Minibinder variants against a DUF2007 domain-containing protein

The target is a DUF2007 domain-containing protein from Cytophagales.

Target sequence: MDNWQPVFKDSSPVRVEIVKAILEENDIPAVVLNKQESVYKLHGAYEVLVPKNEFLKAINIVKNEITF

Starting binder sequence: SGEEEERERRVKAFLELAVFLFVFEIREHERLRKALLRIFVRFVREHGVSLEKVREYKKIFREAVKKRASGEELEEMLRLFDRFFEKVFAALAQ

Here is the predicted structure of the unmutated complex.
């Protein structure tokens, strides 16, 4: 993960999965990381990360094409 | 068995959040609606949620939606809810 950068952060696991799915539709690899490790809470501190070389394309999609 | 019950609870909670996002938050965002449907179906499949269990969850989630609205708004929310699950069952049949 050293060459992966966060492009989206949210407390909702569903929202981060939507972002990941849309990035993958655009041929951008994406992973979801939960930084708040609690088995008793569904909501957390989730991040969607992409490879560094995809960052600018991904951040543009996230900011301009995905609104909740 | 405690671990499995916790996993089932988390799966149900995830699916409920997805339904609520669809019904209450992204209703007019067709791209997000389609993505959410795909994620719902994928989650059902990846976690081995049986068709019977999906039907059970639908009944539970419908009652939860009914508690959050009334009048004309409720009728619209339930229409969106029913349409969402029609698409879910159609996708799972493929």

All complexes described here are computer models, and the binding outcomes are predictions drawn from them, not measurements.

1. Compared with the starting design, which is the first baseline, the binder carrying F14V shows a loss of predicted affinity. Phe14, on the binder's first helix, lies against target Pro13, Val14 and Glu17. Valine gives up these contacts and touches target Leu42, as binder Ala13 now does too. The short side chain probably cannot cover the surface that the ring does.

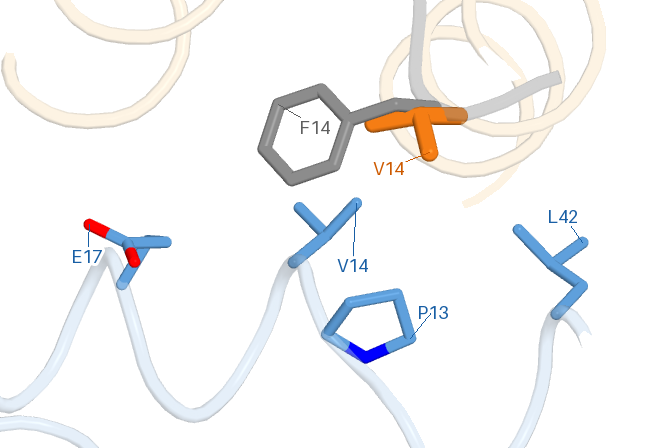
F14V beside target Pro13, Val14, Glu17 and Leu42, with the old side chain in gray, the new one in orange and target residues in blue. In every panel, a dashed line is a polar contact in that particular model; a bond that most other predictions lack is treated as absent in the text.

2. L17Y+L32T sharply lowers predicted affinity. On the first helix, binder Leu17 packs against target Pro13, Leu42 and His43, whereas tyrosine keeps His43 and shifts to Ser12 and Val14. On the second helix, binder Leu32 only grazes the target, while threonine meets its Ile18 and Phe68 and hydrogen-bonds to its Thr67 backbone. Elsewhere, binder Glu6 and His29 gain contacts, and binder Ile39 loses target Ile18. This step alone cannot divide the cost between the substitutions.

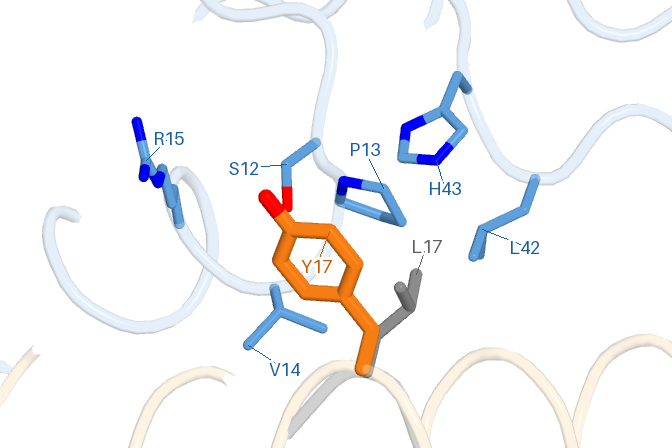
L17Y with target Ser12, Pro13, Val14, Arg15, Leu42 and His43.

3. With L17Y alone, the binder is predicted to be looser than the baseline. Tyrosine again trades target Pro13 and Leu42 for Ser12 and Val14, suggesting that its long, polar-tipped ring fits this hydrophobic spot less well than leucine. The loss is smaller than in step 2, so L32T appears to add a cost there despite its new contacts.

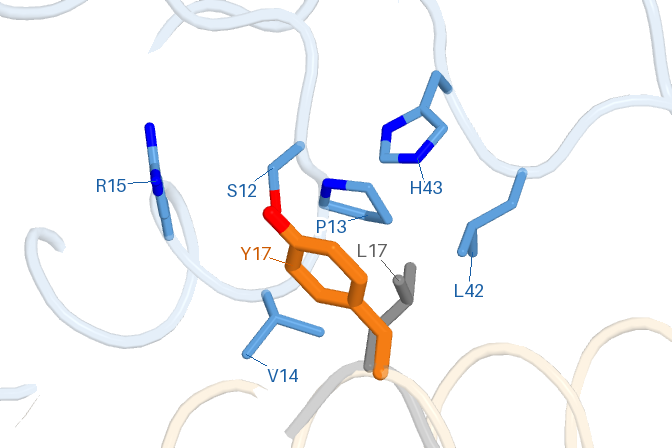
L17Y among target Ser12, Pro13, Val14, Arg15, Leu42 and His43.

4. In short, the prediction for R10I+I39F is far worse. In the baseline, Arg10 on the binder's first helix hydrogen-bonds to the backbone of target Val39, and Ile39 on its second helix rests on target Glu17, Ile18 and Ala21. The variant cannot be placed reliably on the target. An isoleucine side chain cannot make that hydrogen bond, and phenylalanine may crowd the target helix, but neither effect is isolated.

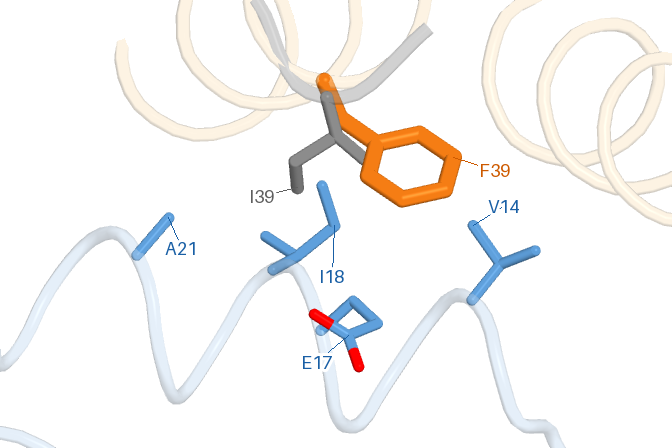
I39F with target Val14, Glu17, Ile18 and Ala21.

5. Built into the baseline, I39R loosens predicted binding. Arginine still touches target Glu17 and adds a salt bridge to it, but loses target Ile18 and Ala21. The charge pair apparently does not repay the lost hydrophobic packing, perhaps because binder Arg42 already pairs with that glutamate.

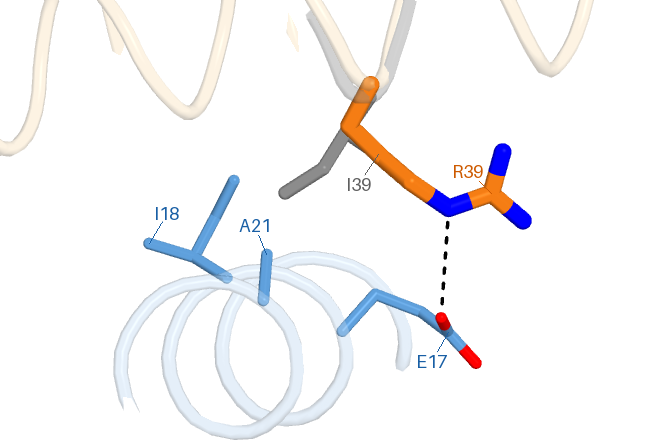
I39R with target Glu17, Ile18 and Ala21.

6. Relative to the baseline, the F14P binder shows a large loss of computed affinity. No dependable complex emerges, so its contacts are unknown. Proline removes the ring that covers target Pro13, Val14 and Glu17. It also lacks the backbone amide hydrogen that a helix uses, so it may distort the binder's first helix.

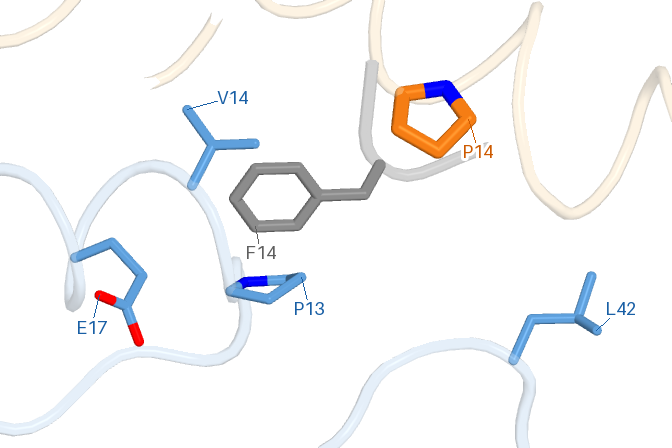
F14P with target Pro13, Val14, Glu17 and Leu42.

7. R10Q+L17Y greatly lowers modelled affinity. Glutamine loses the hydrogen bond to the target's Val39 backbone and only brushes its Tyr40 and Lys41. Tyrosine sits on target Ser12 and Val14, keeping none of leucine's partners. Since the pair fares worse than L17Y alone, the hold of binder Arg10 on this target loop probably matters.

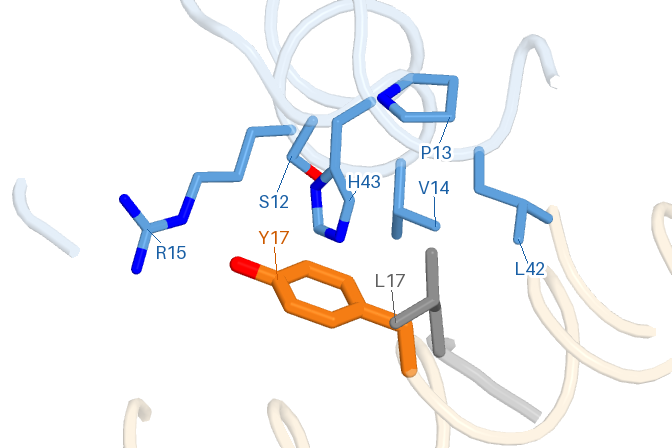
L17Y near target Ser12, Pro13, Val14, Arg15, Leu42 and His43.

8. With E6Q+A18L, the binder is expected to be much looser than the baseline. Both positions are on the binder's first helix, where Glu6 makes only glancing contact with target Val39 and Tyr40, and Ala18 sits against target Val14. The variant has no trustworthy binding arrangement, so contacts cannot show which substitution is responsible.

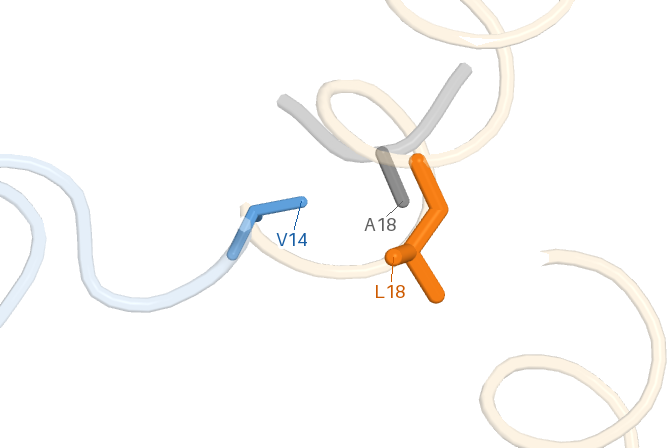
A18L with target Val14.

9. In a word, the prediction for I39Y is worse. Tyrosine keeps target Glu17 but loses Ile18 and Ala21, as arginine does, and a new contact between binder Leu21 and target Arg15 does not make up the difference. The compact, branched isoleucine seems to match this face of the target helix better than a flat ring.

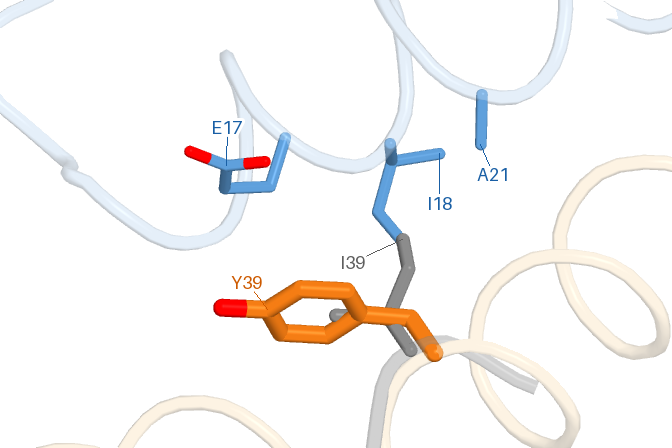
I39Y with target Glu17, Ile18 and Ala21.

10. Introduced into the baseline by itself, A18L greatly weakens predicted binding. Again the model finds no reliable placement, so leucine is enough to produce a loss like that of step 8. The methyl group of binder Ala18 already reaches target Val14, and a longer side chain probably holds the helices apart.

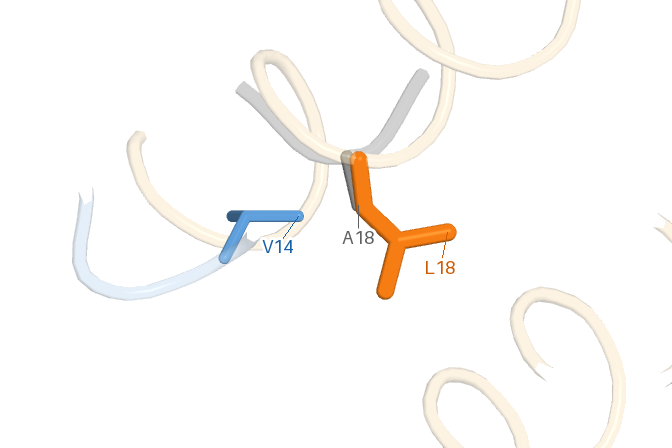
A18L opposite target Val14.

11. Against the baseline, the binder carrying A18V loses predicted affinity. Valine keeps the contact with target Val14, which binder Leu17 now also touches, and binder Glu6 gains target Tyr40. These contacts do not explain the loss. Crowding is plausible, since valine adds less bulk than leucine and costs less.

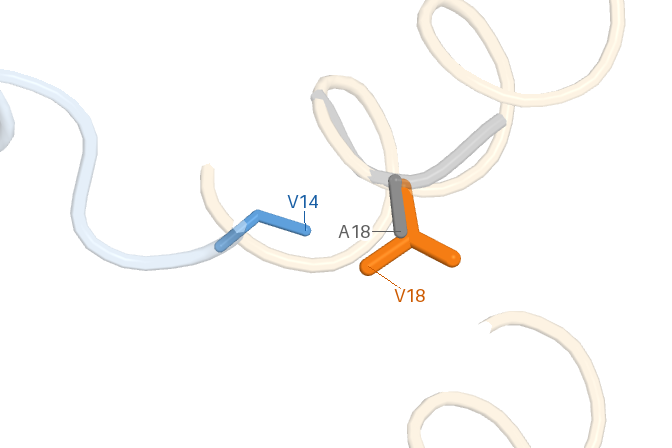
A18V with target Val14.

12. A18K+L21W lowers computed affinity steeply, and leaves the binder without a well-defined position on the target. Lysine puts a long, charged side chain where alanine meets target Val14. A helical turn away, tryptophan replaces binder Leu21, which lightly touches target Val14, Arg15 and Ile18. Either could obstruct the interface, and their effects are not separated.

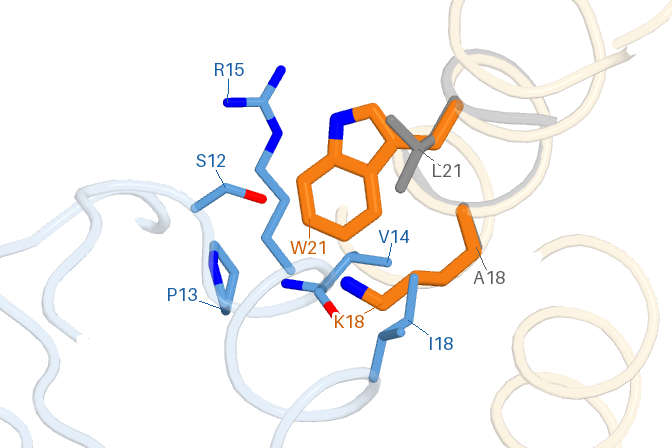
A18K+L21W laid onto the baseline's pose, with target Ser12, Pro13, Val14, Arg15 and Ile18.

13. With A18W, the binder is predicted to be far looser than the baseline. No convincing complex forms in the model. The result agrees with those for valine and leucine: the space opposite target Val14 seems to hold little more than a methyl group. The starting design is still the baseline.

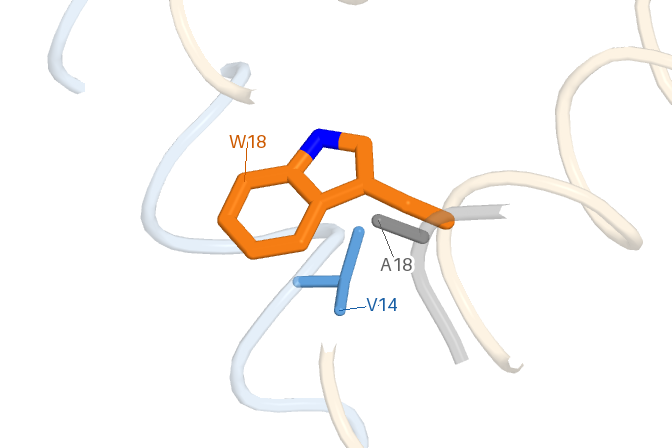
A18W with target Val14.

14. The predicted verdict on F43V, in a word, is better. Neither phenylalanine nor valine at this position on the binder's second helix makes lasting contact with the target, although binder Leu21 now packs against target Arg15. The effect is presumably indirect, perhaps through the way the binder's helices settle together. This variant becomes the baseline.

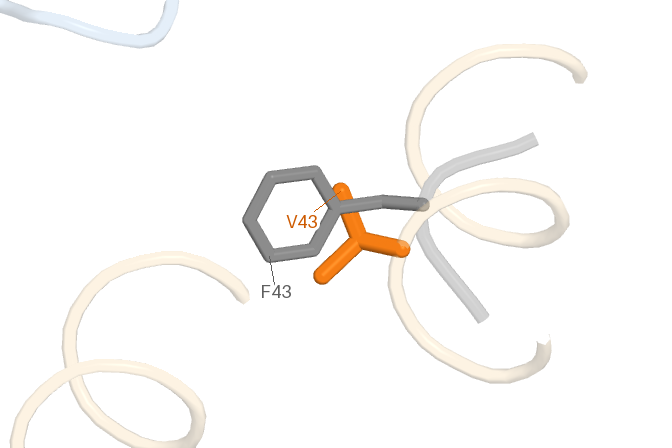
F43V, with no target residue close enough to be drawn.

15. Added to the new baseline, I39W loosens predicted binding severely. Binder Ile39 rests on target Glu17 and Ile18 in this background, whereas the tryptophan variant cannot be positioned with confidence. As with arginine and tyrosine, the larger side chain probably fails to reproduce isoleucine's close fit, and it is not kept.

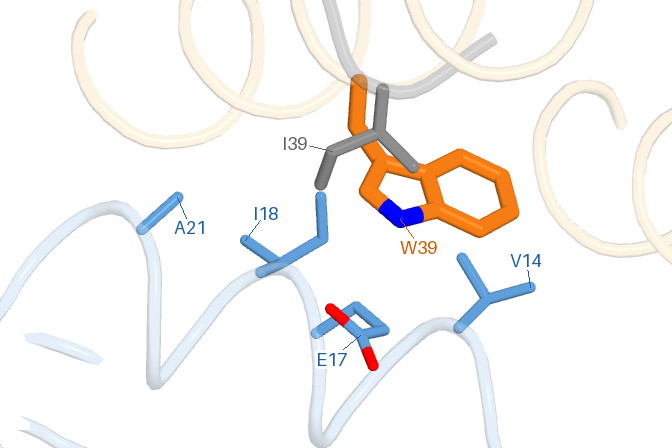
I39W with target Val14, Glu17, Ile18 and Ala21.

16. Compared with the baseline, the binder carrying E6V+E28H shows a gain in predicted affinity. Binder Glu6 has no stable partner on the target, but valine packs against target Val39, a reasonable pairing of nonpolar side chains. Binder position 28, in a loop, makes no consistent target contact as either glutamate or histidine. The new packing may help, as may the removal of negative charge, but neither substitution is tested alone. Both join F43V in the baseline.

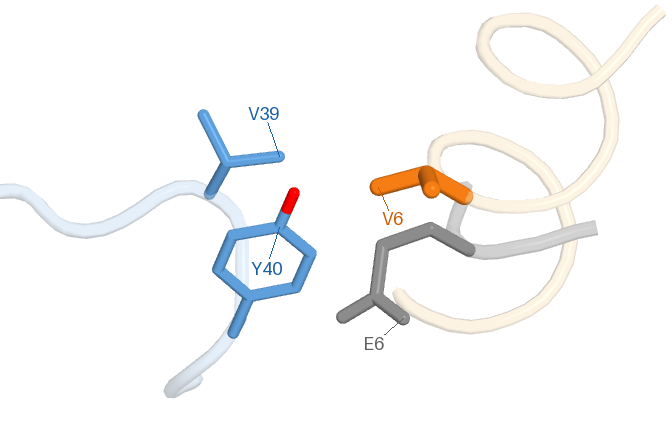
E6V with target Val39 and Tyr40.

17. F14L lowers predicted affinity by a wide margin. Leucine keeps target Pro13 and picks up Leu42 but loses Val14 and Glu17, while binder Val6 slips off target Val39. Hydrophobic character alone appears insufficient here, and the breadth of the phenylalanine ring probably matters. The baseline keeps Phe14.

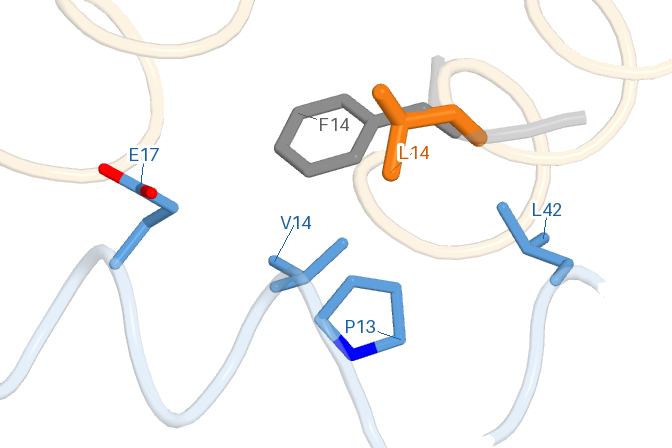
F14L with target Pro13, Val14, Glu17 and Leu42.

18. With L21T, the binder is predicted to be tighter than the baseline. Binder Leu21 touches target Val14 and Phe68 in this background, and threonine keeps only Val14. Binder Ile26 takes over target Phe68 and binder Leu36 gains target Val14, although binder Val6 loses target Val39. The smaller side chain may let its neighbours settle closer to the target. L21T is carried forward.

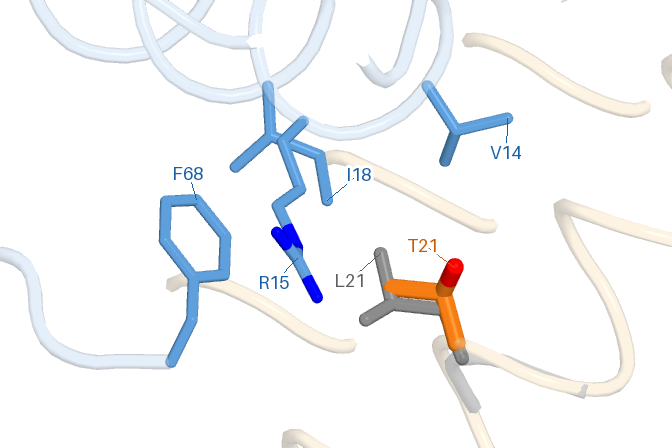
L21T with target Val14, Arg15, Ile18 and Phe68.

The best design of the series carries E6V+L21T+E28H+F43V. It is predicted to bind far better than the starting design, and its interface is modelled with confidence.

Final binder sequence: SGEEEVRERRVKAFLELAVFTFVFEIRHHERLRKALLRIFVRVVREHGVSLEKVREYKKIFREAVKKRASGEELEEMLRLFDRFFEKVFAALAQ

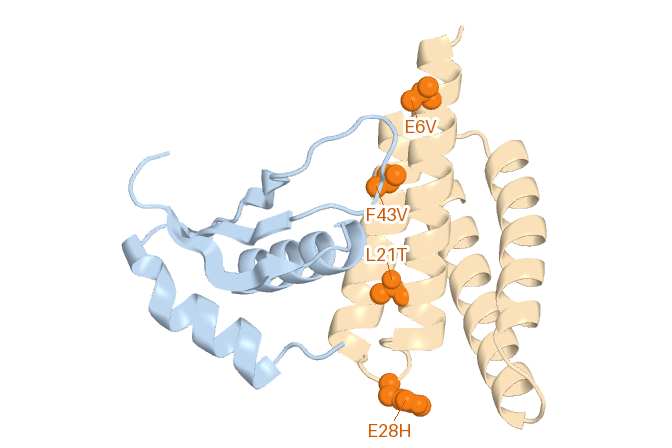
The whole final complex, with the target in pale blue, the binder in pale orange and the side chains changed by E6V+L21T+E28H+F43V as orange spheres.

The predictions favor a closely fitted, mostly hydrophobic surface around target Pro13, Val14 and Ile18. On the binder's first helix, this means the aromatic ring of Phe14 across target Pro13, Val14, Glu17 and Leu42, and the aliphatic Leu17 reaching target Leu42 and His43. Opposite target Val14, the small side chains of binder Ala18 and Thr21 do best. On the second helix, the branched Ile39 is preferred against target Glu17 and Ile18, with binder Leu32 and Leu36 also packing around that target isoleucine.

Around this core, the models favor a long hydrogen-bond donor, binder Arg10, which meets the backbone of target Ser38, Val39 and Lys41, while binder Val6 ends up against target Tyr40. In the binder's loop, Ile26 touches target Phe68 and His29 hydrogen-bonds to target Thr67. Salt bridges link binder Glu25 to target Arg15, binder Arg31 to target Glu25 and Glu65, binder Arg38 to target Glu25, and binder Arg42 to target Glu17, though no step tests these loop contacts or charge pairs.

The predictions argue against anything larger than alanine at binder position 18, a smaller aliphatic residue or proline at 14, tyrosine at 17, and arginine or a large ring at 39. Replacing binder Arg10 or Leu32 also looks costly, though this is seen only in paired substitutions. Every step that adds bulk to the core ranks lower, while smaller side chains are favored at binder position 21 and, away from the interface, at 43.